Designing a minibinder for phosphopantetheine adenylyltransferase

The target is phosphopantetheine adenylyltransferase from a Planctomycetota bacterium. Every structure and outcome here is a computed prediction, with no assay behind it.

Target sequence: MKNGEPAKGDVKIRRVSQTPRALYPGTFDPITLGHLDLIRRGVDLFGSLCVAVARNDSKTPLFSVEERLDMIRAETRELPGVSVESFGGLVVEYCRLRGIPTILRGVRTASDFEYEFRMALTNRVLNEGVETVFVMPNESYAYLSSSLIKEVYSSGGDLTRFLTPSVHERLLRRLRRP

Starting design: MKKKLYKMKIYLVSQDPDGKIYIVEIKIPFYLDDEDIEKVKKYLKRAMKEFRSFMRKLRRRRRR

Predicted starting complex, target first:
């Protein structure tokens, strides 16, 4: 076996039946249309999906963890099979505690891939019982990070293409303060 | 010095406009060192690129 060479012939394209429960971890500050697209796909793929808000993964969040949980729950109210939780520490430890065998992640760009690959590698080393599913979003959906949302707002940009009306309204109220 | 062999499974998933789900399952043995990890990363990037190209061609044929 040669060091560093991936196994030949391991790539297949096929349909799969539903698999056990999956975790979709993230900051969701706030939840975007891109996040919702992935949540819908996760429910389609797995039948049930735990959307998990990571505590303490941002230095300056726009919304508290509880506010983020509220928004996600409101946006997923009509999606059976979605649960919404928060967690601290390592995602793979949370998966171990909850018996969740799969982590769902979205990958839009090559830059996303570098980060997501490093995380998937680290998670595999820490927990061999957890697999990572990379979902490549529909090209028709835009996905913005929370930090880029602040930049778009401060520049006078149109955020309605990225947020539901409800989340957009909450964002405007937060950013317009004091 | 001996290194531990790790195994990783990665699924790349996408949907066509009709909602059909396409999945690429990738099984990768690797050693935890910079050279091996870089090779695995390059392989996965190529696989992603090819899968995106496949999906793009599929969408183009459907024309909406």
């Amino acid at each position: 076996m040669k060091n560093g060479e991936p196994a030949k012939g391991d790539v297949k394209i096929r349909r799969v039946s539903q698999t056990p429960r999956a975790l979709y971890p993230g900051t969701f500050d706030p939840i975007t249309l891109g996040h919702l697209d992935l949540i819908r796909r996760g429910v389609d793929l797995f039948g049930s999906l735990c959307v998990a808000v990571a505590r303490n993964d941002s230095k300056t969040p726009l919304f508290s963890v509880e506010e983020r949980l509220d928004m996600i729950r409101a946006e997923t109210r009509e999606l059976p099979g979605v649960s919404v939780e928060s967690f601290g520490g390592l995602v793979v430890e949370y998966c171990r505690l909850r018996g969740i065998p799969t982590i769902l992640r979205g990958v839009r760009t090559a830059s996303d891939f570098e980060y997501e690959f490093r995380m998937a590698l680290t998670n595999r080393v820490l927990n061999e019982g957890v697999e990572t599913v990379f979902v490549m979003p529909n090209e028709s959906y835009a996905y913005l990070s929370s930090s880029l949302i602040k930049e778009v707002y401060s520049s006078g940009g149109d955020l309605t293409r990225f947020l539901t009306p409800s989340v957009h309204e909450r964002l405007l109220r937060r950013l317009r303060r004091p | 010095m001996k290194k531990k062999l790790y195994k990783m499974k990665i699924y790349l998933v996408s949907q066509d406009p009709d909602g059909k789900i396409y999945i690429v399952e990738i099984k990768i043995p690797f050693y935890l060192d910079d050279e091996d990890i870089e090779k695995v990363k390059k392989y996965l990037k190529r696989a992603m690129k090819e899968f995106r190209s496949f999906m793009r061609k599929l969408r183009r044929r459907r024309r909406r």

The 64-residue binder lays its first strand, including Y11 and V13, alongside the target's strand at T132 to M136, forming backbone hydrogen bonds. Its helix covers the target's F113, F117 and L121, and its opening loop reaches the target's R124, V125 and E128.

Each variant is made from the template, the best design so far, and compared with it. Substitutions are always in the binder, and residues numbered above 100 always belong to the target.

1. Problem: What do Y11M, I26W and V40L do? Y11 pairs with T132 and F134 and touches V133, I26 has no lasting contact, and V40 touches F117. Solution: The variant is predicted to be very harmful. No reliable bound arrangement emerges, so the contacts cannot identify a cause.

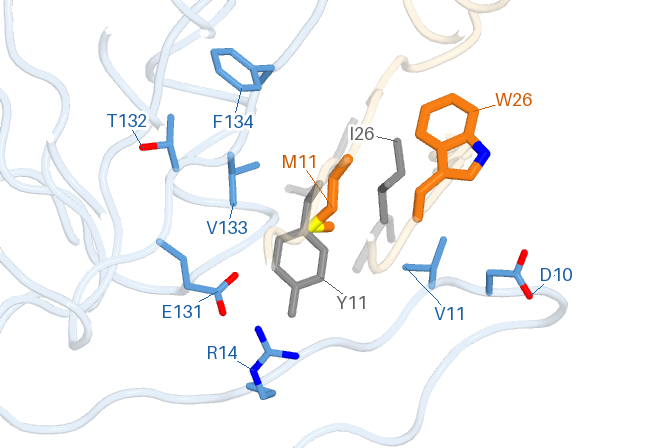
Y11M and I26W with target residues including E131 to F134; old side chains are gray, new ones orange and the target's blue. The close-ups each come from a single predicted structure, whose polar contacts are dashed; some don't hold up in repeat predictions, and the text doesn't count them.

2. Problem: How do K9N, I21A and V40M fare? K9 lies against E131, I21 against the target's L45, and V40 against F117. Solution: They are predicted to impair binding. The binder's placement becomes uncertain, leaving the reason open.

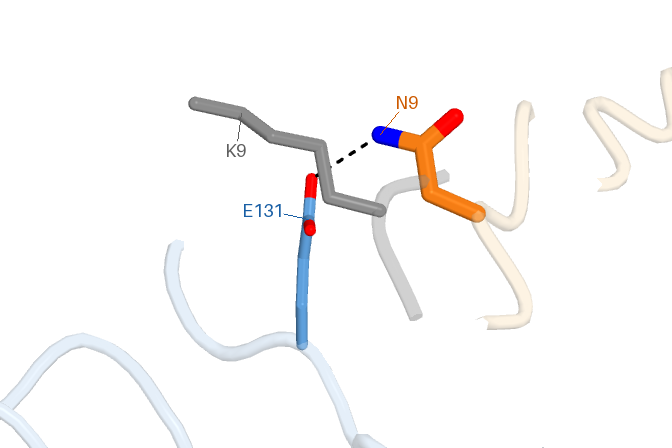
K9N with the target's E131.

3. Problem: What follows from Y31L and K39Q, where neither original residue consistently touches the target? Solution: The pair comes out behind in the prediction, with no dependable placement. Target contacts do not explain this; an effect on the binder's own fold is possible.

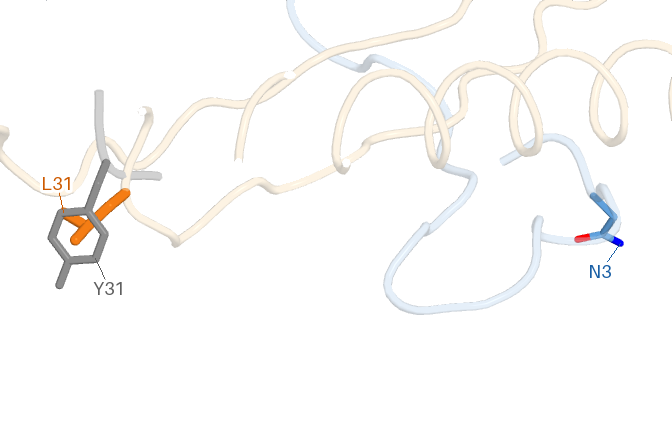
Y31L with the target's N3.

4. Problem: What about I21Y, D36S and K41L? I21 touches the target's L45, D36 has no regular partner, and the binder's K41 touches F117 and forms a salt bridge with E114. Solution: The variant is predicted to improve binding greatly and becomes the template. The binder shifts. Y21 keeps the target's L45 and hydrogen-bonds to the target's D44, the new leucine meets F117, R118 and L121, and the binder's E38 pairs with R118. Leucine plausibly suits this largely nonpolar patch, while tyrosine offers both a ring and a hydroxyl, but neither is tested alone.

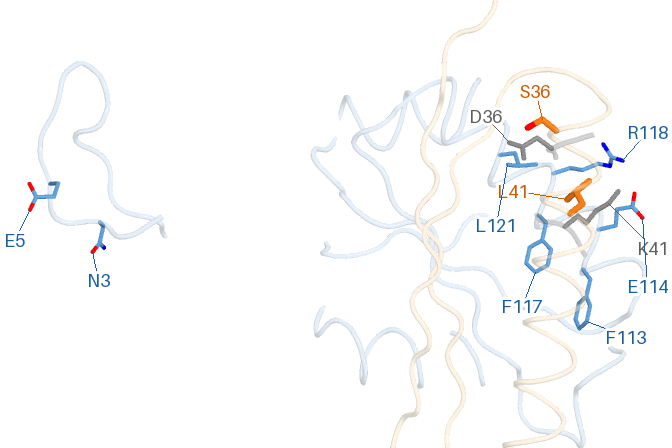
K41L and D36S with target residues including E114, F117, R118 and L121.

5. Problem: How does the template take V13W, E38D and R52K? V13 sits among the target's L45, V133 and V135, E38 pairs with R118, and R52 touches M136. Solution: The prediction is that they are severely damaging. The binder moves, W13 exchanges V133 for the target's R41, and D38 loses the salt bridge, while K52 keeps M136. Tryptophan may be too bulky and aspartate too short.

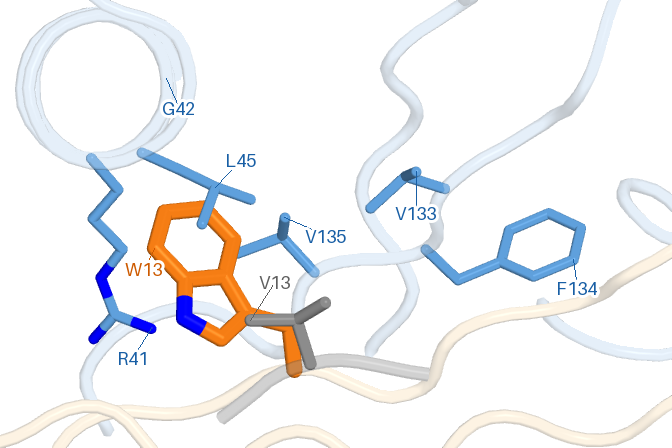
V13W with the target's R41, L45, V133 and V135.

6. Problem: What is the effect of I10S, S14D and Q15K in the first strand? I10 touches F134, S14 grazes M136, and Q15 hydrogen-bonds to the target's R41. Solution: Together they are predicted to be neutral, and the template stays. S10 hydrogen-bonds to the T132 backbone, while D14 and K15 form salt bridges with the target's R41 and D44 respectively. Such pairs may only repay the cost of shedding water.

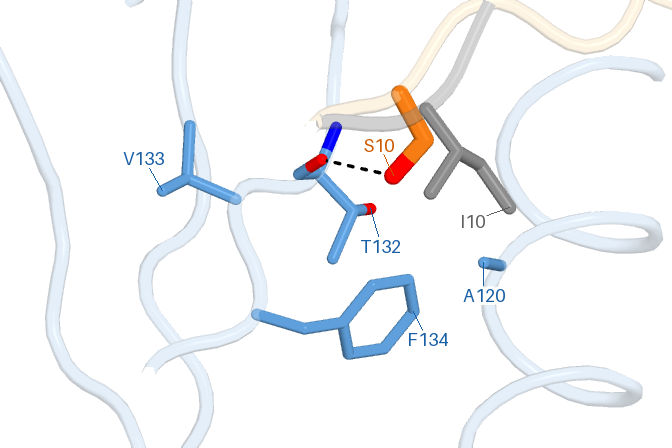
I10S with the target's A120 and T132 to F134.

7. Problem: Where do K7Q, Y21E and L41H lead? K7 makes a backbone hydrogen bond to R124, Y21 engages the target's D44 and L45, and the binder's L41 touches F117, R118 and L121. Solution: This variant is predicted to be deleterious. H41 hydrogen-bonds to E114 but leaves R118 and L121, Q7 only skims R124, and Y11 loses its bond to T132. E21 disengages, perhaps repelled by the target's D44.

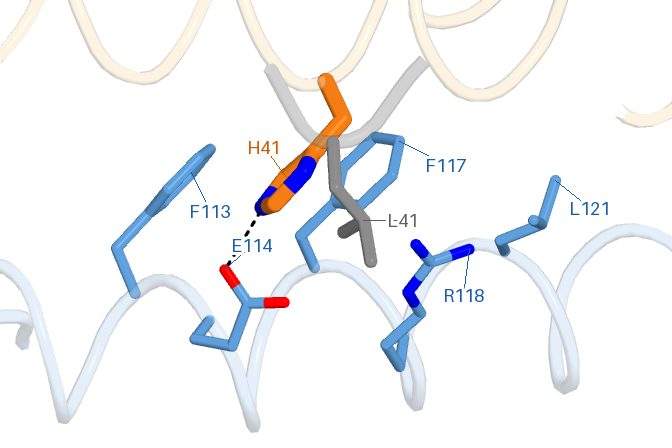
L41H with the target's F113, E114, F117, R118 and L121.

8. Problem: What happens with L12F, D34E and L41V? L12 touches F134, D34 has no stable contact, and the binder's L41 lies over F117, R118 and L121. Solution: The variant comes out ahead in the prediction and is the new template. F12 spans F117 and F134, E34 replaces E38 as the partner of R118, and V41 rests against E114 and F117. A ring between two target rings and a longer acid are both plausible contributors.

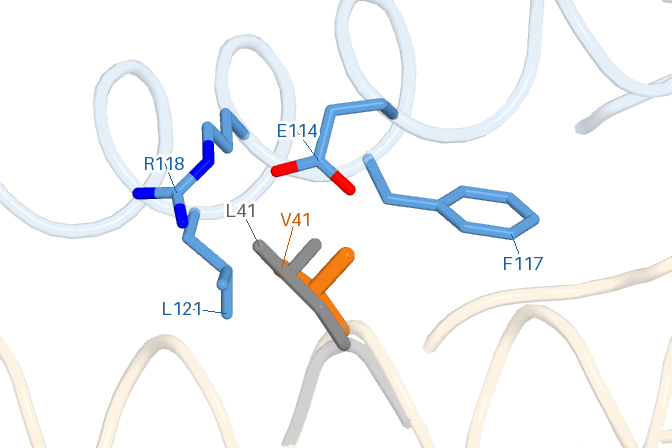
L41V with the target's E114, F117, R118 and L121.

9. Problem: What do Y6S, M8I and K45Q bring? Y6 touches V125, M8 touches L121 and R124, and the binder's K45 lies against F113 and F117 while pairing with E114. Solution: Binding is predicted to be impaired. I8 adds A120, but S6 nearly loses V125 and uncharged Q45 gives up the salt bridge. Those losses probably outweigh the gain.

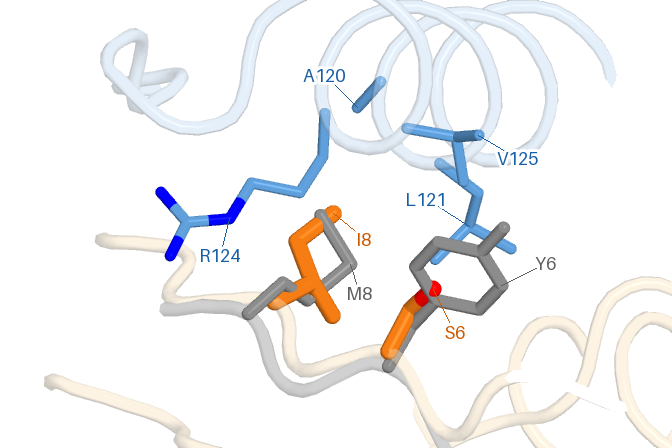
M8I and Y6S with the target's A120, L121, R124 and V125.

10. Problem: How do M1G, M48L and R52M compare? M1 has no settled contact, M48 touches F113, F117 and M136, and R52 touches F113 and M136 and hydrogen-bonds to the R108 backbone. Solution: They are predicted to be harmless but bring no gain, so the template stands. L48 keeps only F117 and M52 only M136, suggesting that the lost contacts are dispensable here.

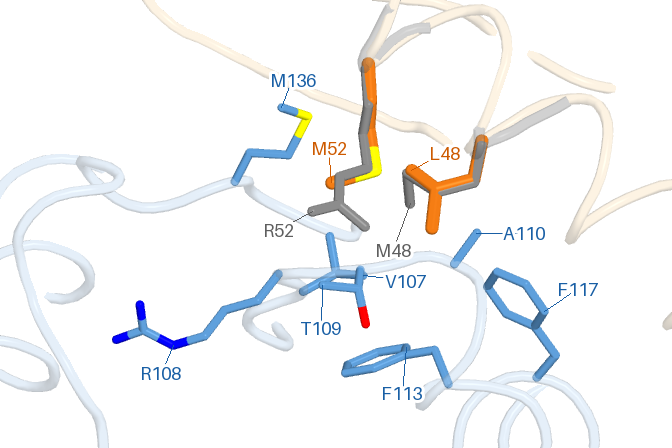
M48L and R52M with target residues including R108, F113, F117 and M136.

11. Problem: What comes of F12M, F30Q and V41T? F12 spans F117 and F134, F30 covers L121 and V125, and V41 touches E114 and F117. Solution: The variant falls far behind in the prediction. M12 moves to F113, Q30 detaches, and T41 retains only E114. Losing nonpolar cover across this face is the likely cost.

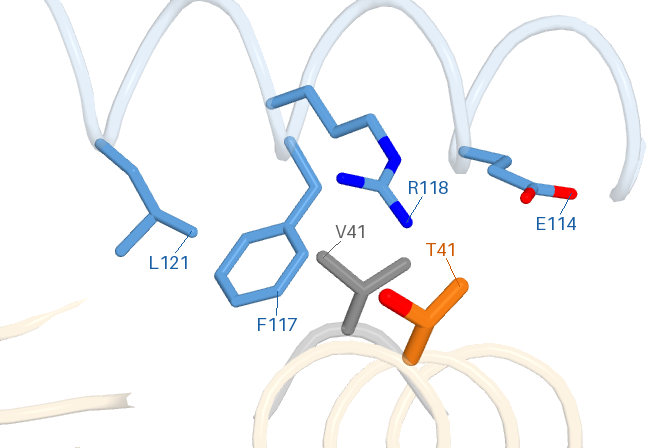
V41T with the target's E114, F117, R118 and L121.

12. Problem: What do V13Y and K49H change? V13 nestles among the target's L45, V133 and V135, and K49 touches F113. Solution: The pair is predicted to be harmful. H49 keeps F113 and Y13 keeps its backbone bonds, but Y13 loses V133 and Y21 loses the target's L45. As with tryptophan, a ring may crowd this spot.

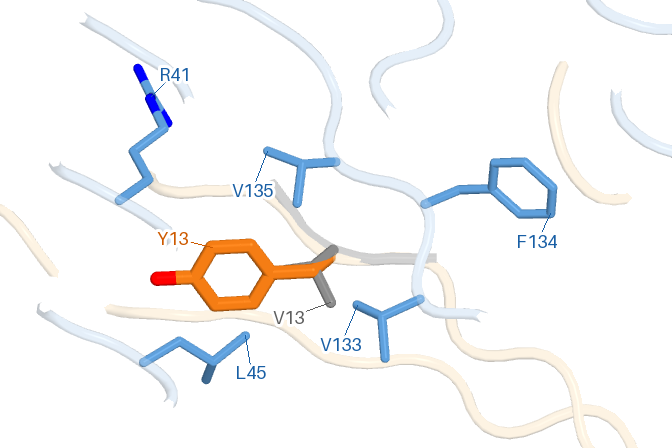
V13Y with the target's R41, L45, V133 and V135.

13. Problem: What results from E34D and M48F? E34 pairs with R118, and M48 touches F113, F117 and M136. Solution: They are predicted to be damaging. The binder shifts, F48 trades F117 for V107, and D34 loses the salt bridge. Aspartate seems too short, and the rigid ring may also fit poorly.

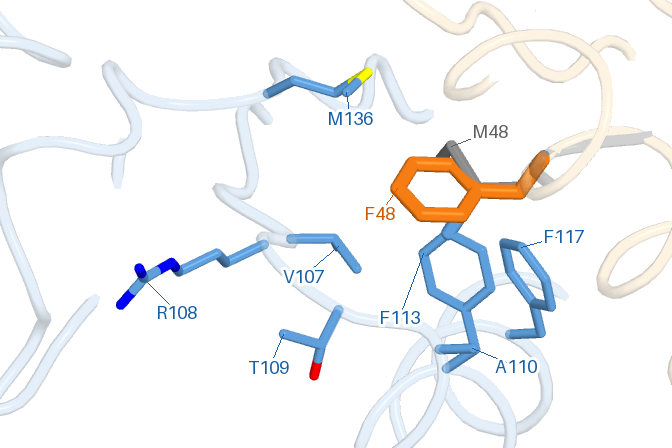
M48F, with the old binder laid onto the new pose, beside the target's V107, F113, F117 and M136.

14. Problem: How do Y6R, K9L and F30K perform? Y6 touches V125, K9 lies against E131 with a backbone hydrogen bond, and F30 covers L121 and V125. Solution: A strongly deleterious effect is predicted. The binder is displaced, R6 and L9 make only glancing contacts, and Y11 loses its bond to T132. K30 sits near R124, so charge repulsion may compound the loss of the rings.

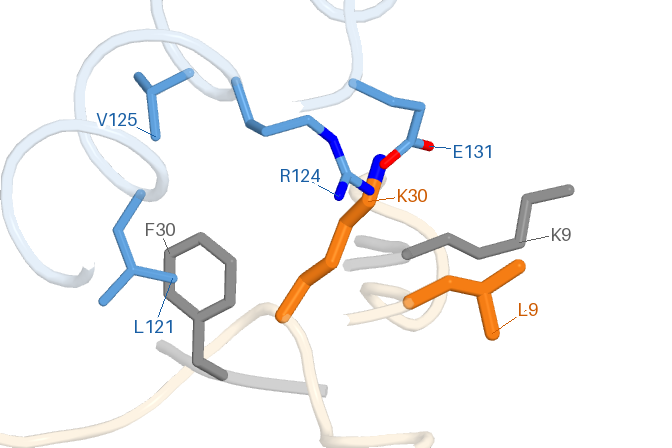
F30K and K9L with the target's L121, R124, V125 and E131.

15. Problem: What about Q15E, E34A and R52P? Q15 hydrogen-bonds to the target's R41, E34 pairs with R118, and R52 reaches R108, F113 and M136. Solution: They are predicted to impair binding sharply. The binder repositions and A34 and P52 lose contact, although E15 pairs with the target's R41 and E38 with R118. Since methionine is tolerated at 52, proline may be disrupting the helix.

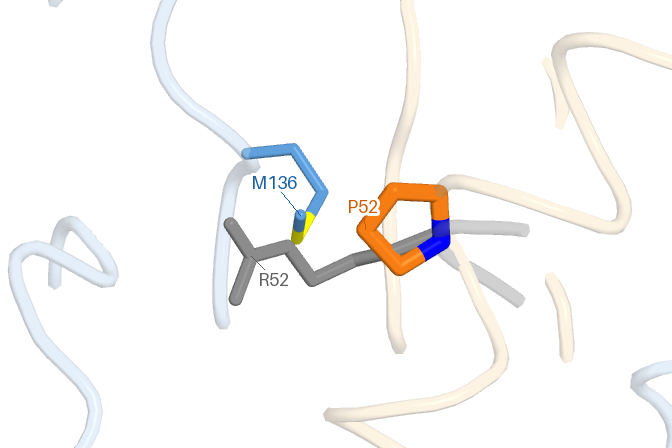
R52P, with the old binder laid onto the new pose, beside the target's M136.

16. Problem: What do S14D, P17A and F51Y do? S14 and F51 touch M136, and P17 has no persistent contact. Solution: The set is predicted to be tolerated, without gain, and is not carried forward. D14 and Y51 both keep M136. D14 also pairs with the target's R41, again to no evident advantage.

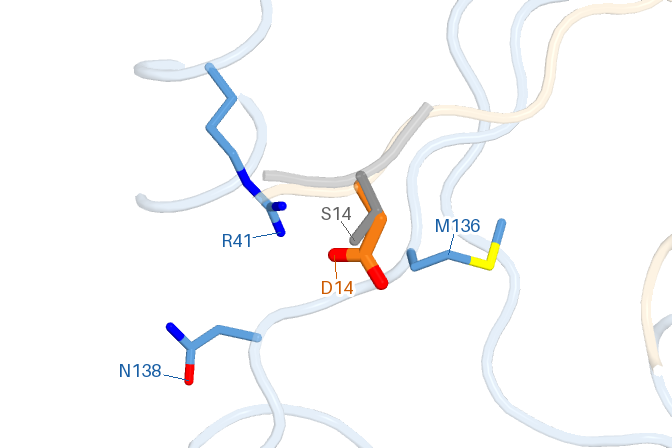
S14D with the target's R41, M136 and N138.

17. Problem: How do Y6L and V13I turn out? Y6 touches V125, and V13 contacts the target's L45, V133 and V135. Solution: The prediction puts this variant behind. L6 scarcely reaches V125, and I13 loses V135. Leucine may lack tyrosine's reach, or even isoleucine may be too large at 13.

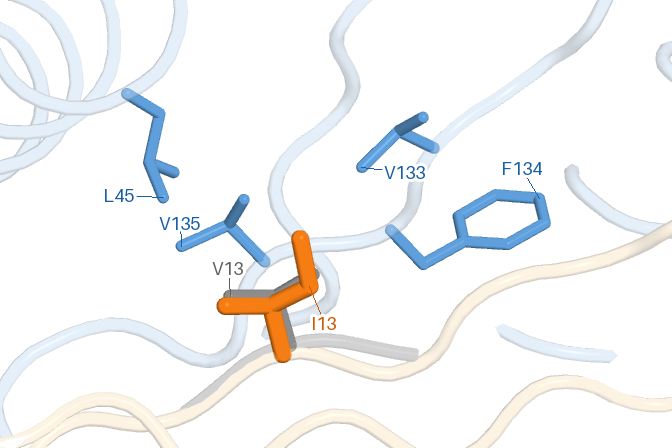
V13I with the target's L45, V133 and V135.

18. Problem: What is the result of M8S and S14D? M8 touches L121 and R124, and S14 touches M136. Solution: The pair is predicted to be beneficial and becomes the template. S8 makes little contact, but K9 gains a backbone bond with T132 and Y6 reaches E128. D14 keeps M136 without a salt bridge, and Q15 releases the target's R41. A smaller residue at 8 may let the strand pairing extend, though M8S is never tested alone.

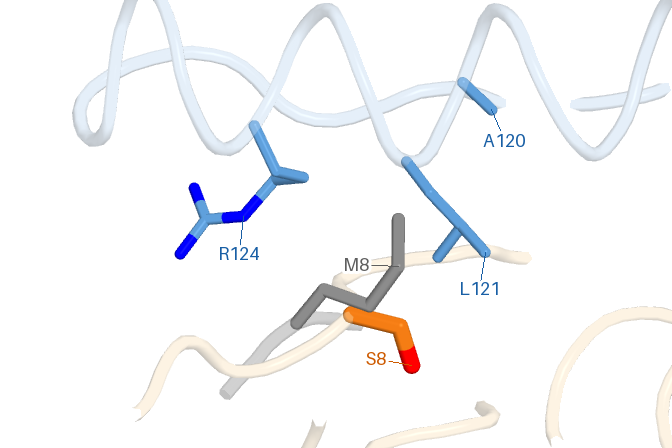
M8S with the target's A120, L121 and R124.

The best design is variant 18, which combines the substitutions of variants 4, 8 and 18. It is predicted to bind far better than the start, with a confidently modelled interface.

Final design: MKKKLYKSKIYFVDQDPDGKYYIVEIKIPFYLDEESIEKVVKYLKRAMKEFRSFMRKLRRRRRR

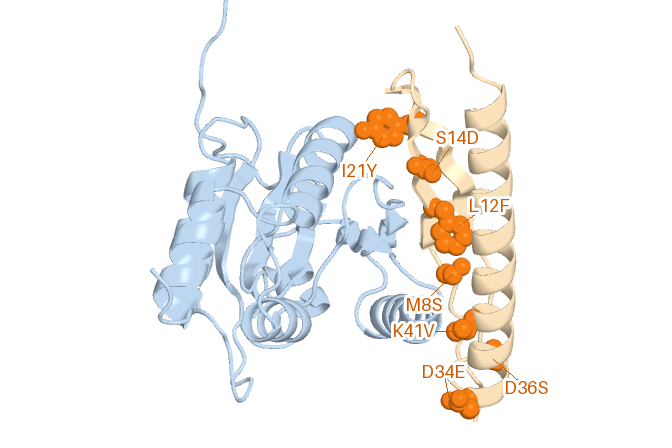
The final complex, with the target pale blue, the binder pale orange, and side chains that differ from the start as orange spheres.

What does this target want? Because substitutions come in groups, each preference is an inference. The predictions favor a binder strand, positions 9 to 13, paired with the target's T132 to M136, with a compact valine at 13 and room for a small residue at 8. They favor nonpolar cover over the target's F113, F117, L121, V125 and F134, supplied by aromatic rings at 6, 12 and 30, valine or leucine at 41, and methionine or leucine at 48. Around that core, they favor tyrosine at 21 for the target's D44 and L45, glutamate at 34 for R118, and lysine at 45 for E114.

The predictions argue against larger residues at 13, polar ones at 30 or 41, an acid at 21, shortening the glutamate that reaches R118, and proline within the helix. Extra salt bridges to the target's R41 bring no clear predicted benefit.